# Antibody Fv variants against a DUF302 domain-containing protein from Polyangiaceae

Target sequence: MKEHNRLRIERLTARYARRIEETRPTAEAEFLREFDALRERVLRPQMEEFAGELRKAGHAPRLVFDEGHGRPSIELALGLREATATRNVVGFCVIRWTGYPLQVLAYLEVNPTPFDLDRFARPADVSPERVEQLLVEAIEQILVCNAP

Starting Fv, numbered sequentially along each chain (H: heavy, L: light, target residues unprefixed): VH: QVQLVQSGAEVKKPGSSVKVSCKASGGTFRNYAVGWVRQAPGQGLEWVGSVLPISGAANYARKFQGRVTITADKSSNIAYMELTSLRFEDTAVYYCARDLLEPDEDDGEYNLSPFDVWGQGTTVTVSS VL: QSALTQPPSASGSPGQSVTISCTGTYNSNAFGEFLSWYQQHAGKVPKLMIFEVSFRPSGVPDRFSGSKSGNTASLTVSGLQAEDEADYYCSSIFLAHGYLVFGGGTKLTVL

Predicted starting complex, target first:
Amino acid sequence: MKEHNRLRIERLTARYARRIEETRPTAEAEFLREFDALRERVLRPQMEEFAGELRKAGHAPRLVFDEGHGRPSIELALGLREATATRNVVGFCVIRWTGYPLQVLAYLEVNPTPFDLDRFARPADVSPERVEQLLVEAIEQILVCNAP
Amino acid sequence: QVQLVQSGAEVKKPGSSVKVSCKASGGTFRNYAVGWVRQAPGQGLEWVGSVLPISGAANYARKFQGRVTITADKSSNIAYMELTSLRFEDTAVYYCARDLLEPDEDDGEYNLSPFDVWGQGTTVTVSS
Amino acid sequence: QSALTQPPSASGSPGQSVTISCTGTYNSNAFGEFLSWYQQHAGKVPKLMIFEVSFRPSGVPDRFSGSKSGNTASLTVSGLQAEDEADYYCSSIFLAHGYLVFGGGTKLTVL
């Protein structure tokens, strides 16, 4: 059997297993509800706190919800003082691809390089301490990469 | 079996636009995603963007957002990349490529697949 | 700044093994699942050698192998031959937005 056909069968088999699990329509809805709770109780408050500090420094941070492509997300978008129009964001989103389990992804885009920072099997696995660490590291990277 | 044949070399002035075509020969794109990768002289490979022919959904590298449009015409088996507001640093060979793995309609916004079949490349030179 | 770091060059003598690394900027459990390797001879189009870390497409010799440990992926070329002299690029798909990213490339010289 050719290697790419074997991989196609593996992907189709994984998709079939995922669809069997998802024949219970409440499973995805429960995951998304848990993400909404995470977003409102942890992600948004912490991002707003960091945004406040960034505004004091003269930057123009913004929180962006459900950024395109129809997936649940929250981003802290950093409009830097004196910076040209570039994309500098740190965010959390839900991943929903075929053959891929539902999970939360933390990501960074800086000028305009993308980075996948961390993955979480469930919204409950995202601790406030981990969020603070990710936000600090991401903001530091954004500031360092945009420094002259 | 399937081959990707691109349009010919182009010489363009800064501020103008270029549209490169990529035609499947000896087969069709089917539902495979088509991507565009460029390579400036002496430099590495850089992904520009990709399109899923079945839905028409396109995904672009952030660097090119707002300047690039990638389309595919499934009936003619031709994909296009148009890059506008050309700059000197856009001078490169532009390759089209087809994904190794065919996506299906449940794969969301893009296909998680590398490129298998490559076109011969189209040299775009931006000079005054 | 590149999201994937490769050494600019590597070399070996015929018959030896050479390993080329590809390191992600962040040491996270999100790294490398969709990592691929491409070979490009001078003046030629790229050729897919490895996908999903370690799988070879049909027609790629089994002396090309891929692996990953932590945030570093590796391409190993065993039984090195003169025809293996080329540029090698790793690439990955970054899941947040489906961006495909290439490493900077490694020029492999056969001595």

Binding was never measured, and every structure and effect described here is computed.

## Phenylalanine in place of L:His97

In CDR-L3, L:His97 lies against target Tyr107 and Glu109 and hydrogen-bonds to the latter. Predicted affinity rises, and the variant becomes the running best. Phenylalanine gives up the hydrogen bond but keeps both packing partners and adds Glu67. A nonpolar side chain probably suits this spot better than a polar one.

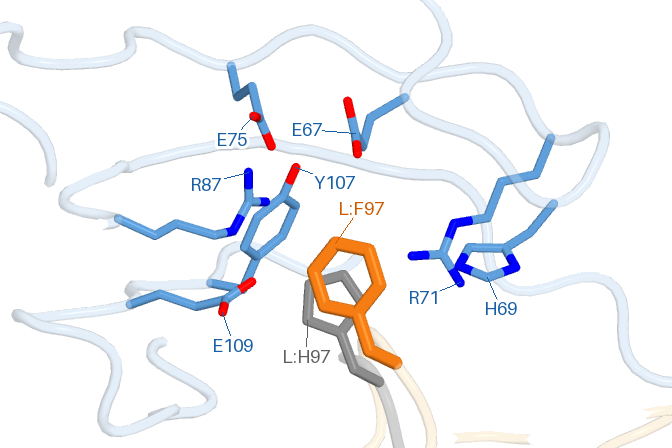
Phenylalanine (new, orange) in place of L:His97 (old, gray), with target Glu67, Tyr107 and Glu109 in blue. In every panel, a dashed line is a polar contact in that particular model; the text follows the consensus of the predictions, so the two can differ.

## Leucine in place of L:Ala30

L:Ala30, in CDR-L1, touches only target Asp116. The variant scores above the running best and replaces it. Leucine reaches along the strand from Asp116 through Leu117 and Asp118 to Arg119. This broader packing likely outweighs a lost hydrogen bond between L:Glu33 and Tyr100.

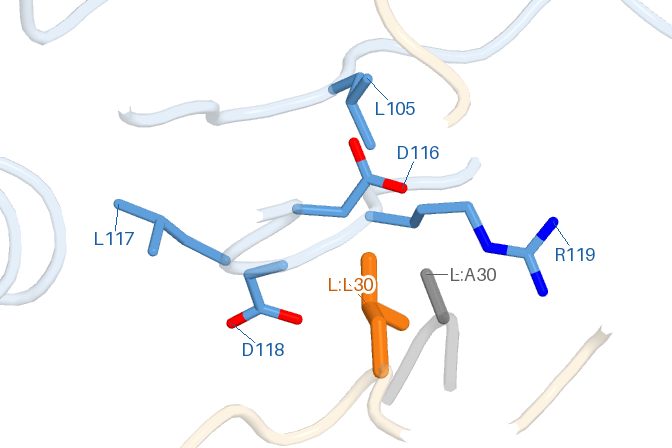
Leucine in place of L:Ala30, with target Asp116 to Arg119.

## Lysine in place of L:Leu30

L:Leu30 now covers those four strand residues. With lysine, predicted affinity falls, so leucine stays. Lysine retains only Asp118 and Arg119 and brings its positive charge near the arginine. Reduced packing and repulsion may both contribute.

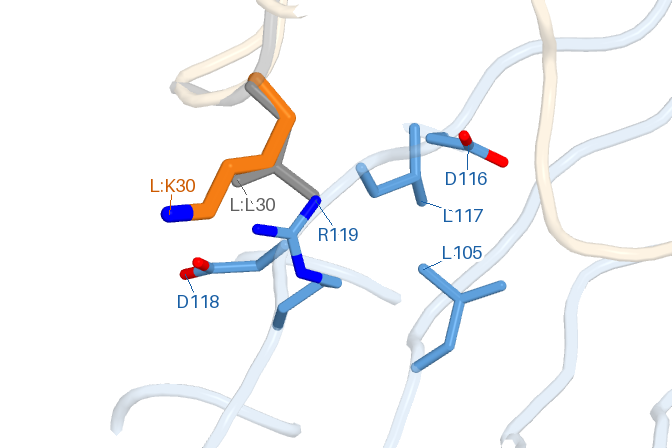
Lysine in place of L:Leu30, with target Asp116 to Arg119.

## Serine in place of H:Leu101, leucine in place of L:Tyr26, arginine in place of L:Tyr99

H:Leu101 in CDR-H3 grazes target Arg8 and Arg11. L:Tyr26 in CDR-L1 nestles against Leu108, Phe115, Leu117 and Gln141, while L:Tyr99 in CDR-L3 rests on Pro114. This variant scores far below the running best.

The serine brushes Arg15, the arginine trades Pro114 for a salt bridge to Glu109, and the leucine loses Leu108 and Leu117. Reduced hydrophobic packing is a plausible cause, though no mutation is tested alone.

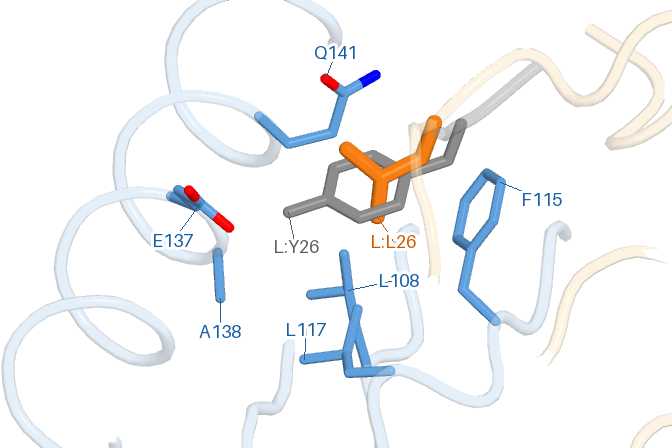
Leucine in place of L:Tyr26, with target Leu108, Phe115, Leu117 and Gln141.

## Aspartate in place of L:Ser28

L:Ser28 in CDR-L1 hydrogen-bonds to the backbone of target Asp116. Predicted affinity falls sharply. Aspartate finds no lasting partner, the Fv shifts, and L:Leu30 comes off Leu117. A carboxylate cannot donate a hydrogen bond as a hydroxyl can, and may also be unwelcome near the acidic Asp116.

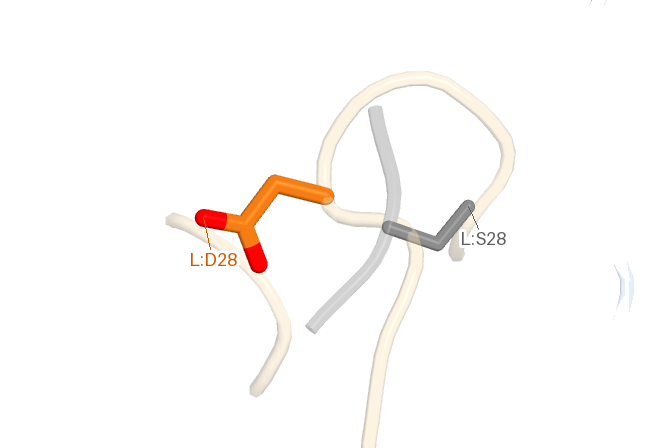
Aspartate in place of L:Ser28, with the old binder laid onto the new pose and no target residue close enough to draw.

## Tyrosine in place of H:Leu101, leucine in place of L:Phe51, leucine in place of L:Phe97

H:Leu101 only skims target Arg8 and Arg11, framework L:Phe51 leans on Leu7, and L:Phe97 contacts Tyr107 and Glu109. Together the mutations score below the running best. The tyrosine gains packing on Arg11, but L:Leu51 hardly reaches Leu7 and L:Leu97 moves to Pro114. Either leucine could account for the loss.

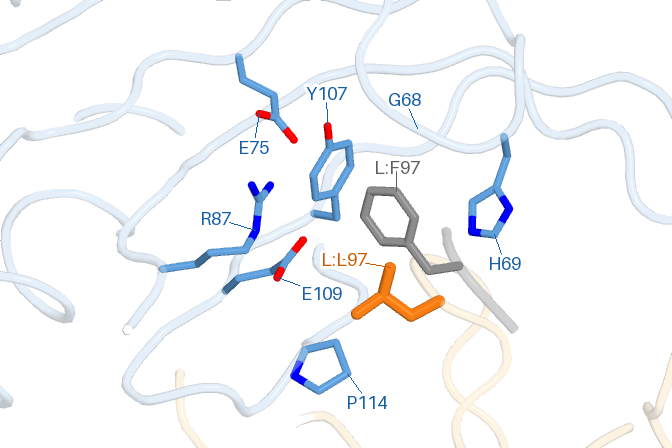
Leucine in place of L:Phe97, with target Tyr107, Glu109 and Pro114.

## Aspartate in place of H:Tyr110

H:Tyr110 in CDR-H3 sits against target Trp97. The variant scores far below the running best. Aspartate makes no persistent contact, the binder repositions, and H:Leu112 also leaves Trp97. The tyrosine ring likely anchors the loop on the tryptophan, which a small charged group is poorly suited to do.

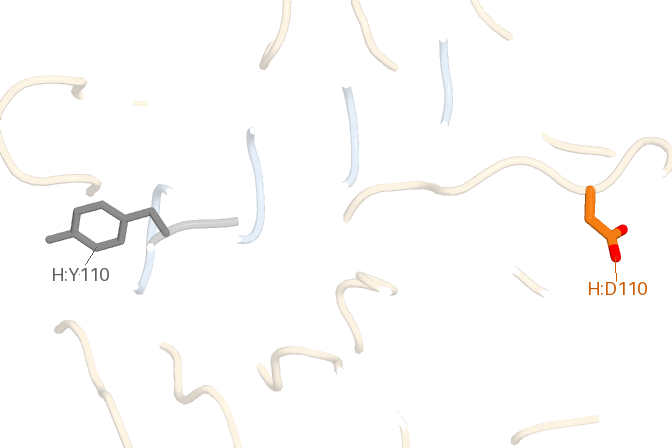
Aspartate in place of H:Tyr110, with the old binder laid onto the new pose and no target residue in drawing range.

## Tryptophan in place of L:Ser28

The running best still has the hydrogen bond from L:Ser28 to the target Asp116 backbone. Predicted affinity falls with this mutation. Tryptophan lies against Phe115 and Asp116, but the bond disappears and L:Leu30 loses Leu117. Added bulk apparently cannot substitute for a small, well-placed hydroxyl.

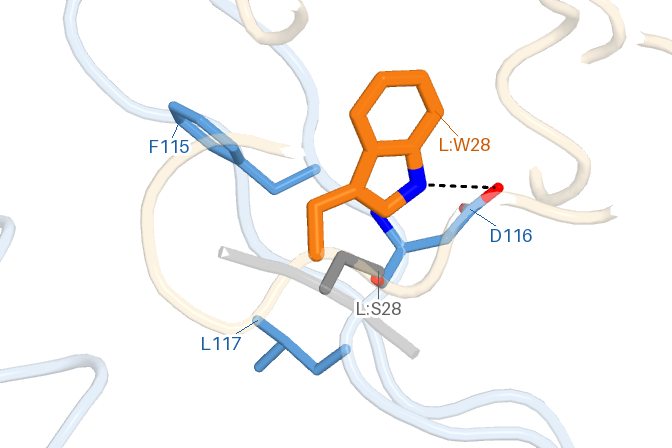
Tryptophan in place of L:Ser28, with target Phe115, Asp116 and Leu117.

## Tyrosine in place of L:Ser28, aspartate in place of L:Glu52, serine in place of L:Phe97

L:Ser28 bonds to the target Asp116 backbone, L:Glu52 in CDR-L2 forms a salt bridge with Arg11, and L:Phe97 lies on Tyr107 and Glu109. The combination brings a steep fall in predicted affinity.

The tyrosine meets Phe115 and Asp116, the shorter aspartate loses Arg11, and the serine merely brushes Pro114. The pose changes, and L:Leu30 loses three of its strand partners. Any of the mutations could be responsible.

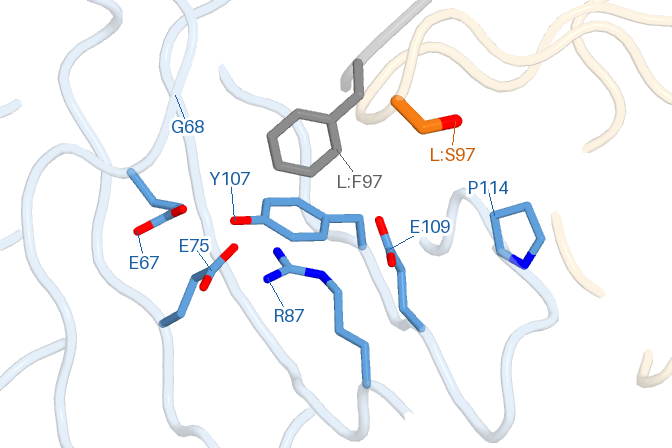
Serine in place of L:Phe97, with target Tyr107, Glu109 and Pro114.

## Valine in place of L:Phe97

L:Phe97 packs against target Tyr107 and Glu109. The variant scores about level with the running best, which keeps phenylalanine. Valine holds Glu109 and exchanges Tyr107 for Pro114. CDR-L1 gains hydrogen bonds to the target backbone, perhaps offsetting losses such as the L:Glu52 salt bridge. An aromatic ring thus seems optional here.

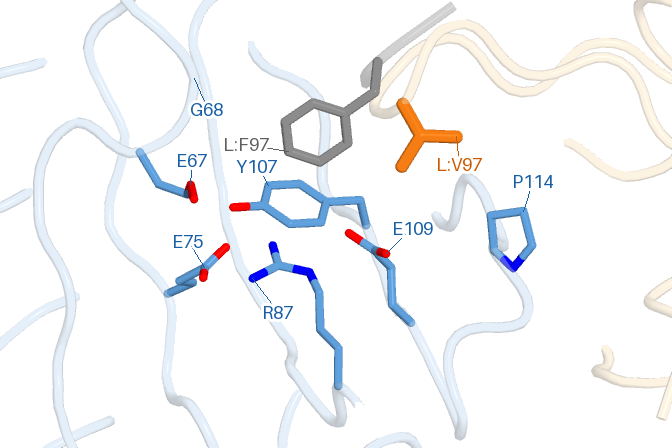
Valine in place of L:Phe97, with target Tyr107, Glu109 and Pro114.

## Glutamine in place of H:Asp104, isoleucine in place of H:Asp107, lysine in place of L:Asn29

In CDR-H3, H:Asp104 grazes target Thr98 and H:Asp107 has no stable partner. L:Asn29 in CDR-L1 lightly touches Leu117, Asp118 and Arg130. Predicted affinity rises, and all three mutations enter the running best.

The lysine forms a salt bridge with Asp118, despite the nearby positive Arg130. The glutamine makes no lasting contact, while the isoleucine's backbone hydrogen-bonds to Arg96. H:Asp106, H:Gly108 and H:Asn111 add hydrogen bonds to Thr98 or Gly99. The gain may come from the salt bridge, a better-seated CDR-H3, or both.

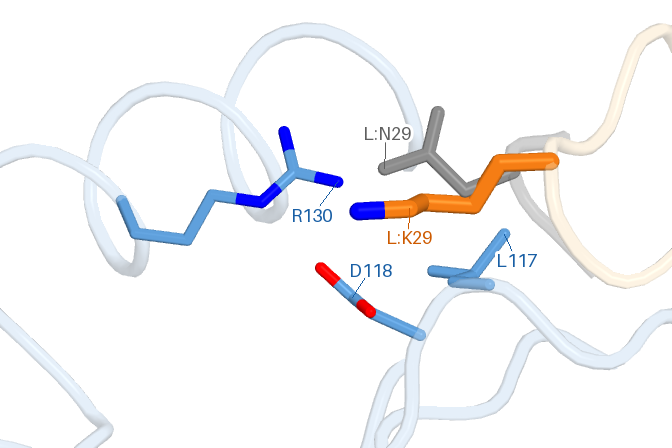
Lysine in place of L:Asn29, with target Leu117, Asp118 and Arg130.

## Aspartate in place of L:Tyr99

L:Tyr99 now makes only glancing contact with target Glu109. The variant scores below the running best. Aspartate touches Pro114, while CDR-H3 loses hydrogen bonds to Thr98 and Gly99. Negative charge near Glu109 may matter, but the local contacts do not clearly explain the result.

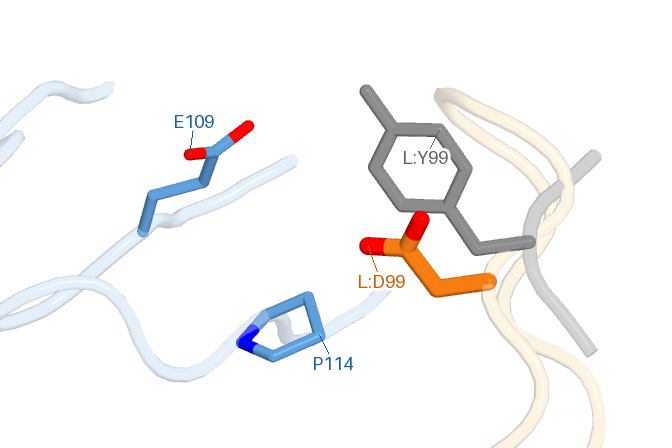
Aspartate in place of L:Tyr99, with target Glu109 and Pro114.

## Tyrosine in place of H:Asp106, tryptophan in place of H:Ile107, phenylalanine in place of L:Leu95

H:Asp106 forms a salt bridge with target Arg24 and backbone hydrogen bonds with Arg96 and Gly99, and H:Ile107 also bonds to Arg96. L:Leu95 in CDR-L3 holds Trp97 and Asp116 through packing and backbone bonds. Predicted affinity falls.

Neither new heavy-chain ring settles on the target, the phenylalanine keeps only the Asp116 bond, and the pose moves. The larger side chains may unseat CDR-H3, but their effects cannot be separated.

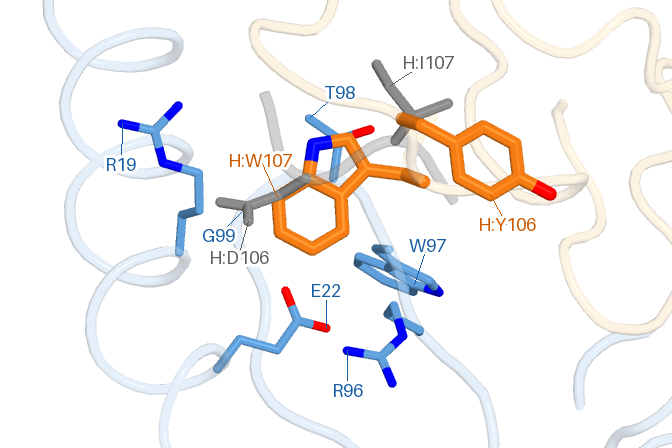
Tyrosine in place of H:Asp106 and tryptophan in place of H:Ile107, with target Arg19 and Arg96 to Gly99 and the old binder laid onto the new pose.

## Aspartate in place of H:Gln104

H:Gln104 has no consistent target contact. Restoring the original aspartate leaves predicted affinity essentially unchanged, and the running best keeps glutamine. The aspartate only skims Gly99. The earlier three-mutation gain therefore probably comes from H:Ile107, L:Lys29 or both.

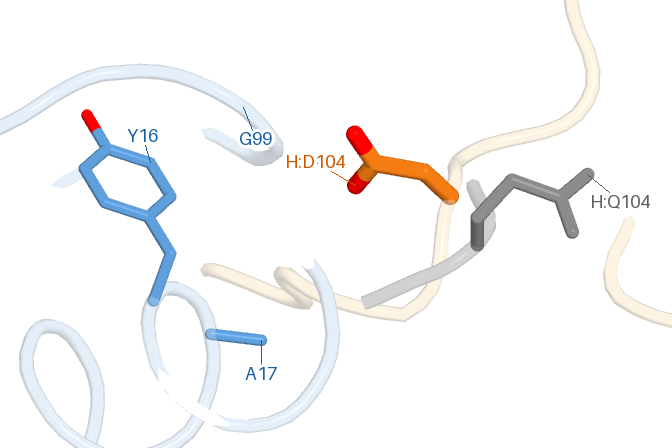
Aspartate in place of H:Gln104, with target Tyr16, Ala17 and Gly99.

## The best design and what the target wants

The best design carries H:Gln104, H:Ile107, L:Lys29, L:Leu30 and L:Phe97. It scores far above the start, with a confidently predicted interface.

Final sequence: VH: QVQLVQSGAEVKKPGSSVKVSCKASGGTFRNYAVGWVRQAPGQGLEWVGSVLPISGAANYARKFQGRVTITADKSSNIAYMELTSLRFEDTAVYYCARDLLEPQEDIGEYNLSPFDVWGQGTTVTVSS VL: QSALTQPPSASGSPGQSVTISCTGTYNSKLFGEFLSWYQQHAGKVPKLMIFEVSFRPSGVPDRFSGSKSGNTASLTVSGLQAEDEADYYCSSIFLAFGYLVFGGGTKLTVL

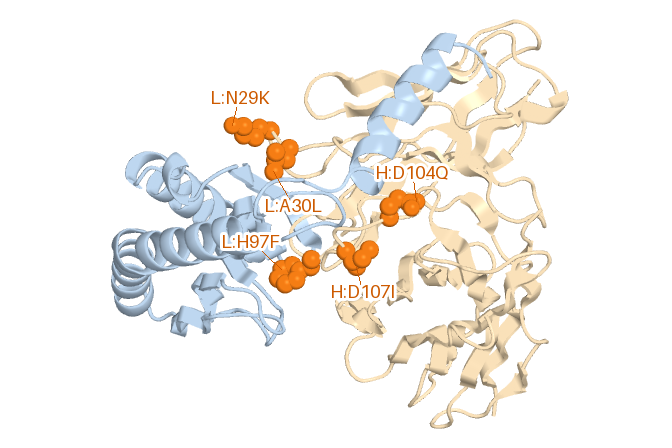
The final complex, with the target pale blue, the binder pale orange and side chains that differ from the start as orange spheres.

Along target Phe115 to Arg119, the predictions favor a small hydroxyl at L:Ser28 and a sizeable nonpolar side chain at L:Leu30. Support for the aromatic L:Tyr26 and the positive L:Lys29 comes only from combined mutations. Beside target Tyr107 and Glu109, they favor a nonpolar residue like L:Phe97, with valine about as good.

At target Arg96 to Gly99, they favor the ring of H:Tyr110 on Trp97 and a CDR-H3 that can make backbone hydrogen bonds. H:Asp106 and L:Leu95 appear worth keeping, though neither is changed alone.

The predictions argue against aspartate or bulk in place of L:Ser28, lysine in place of L:Leu30, and aspartate in place of H:Tyr110 or L:Tyr99.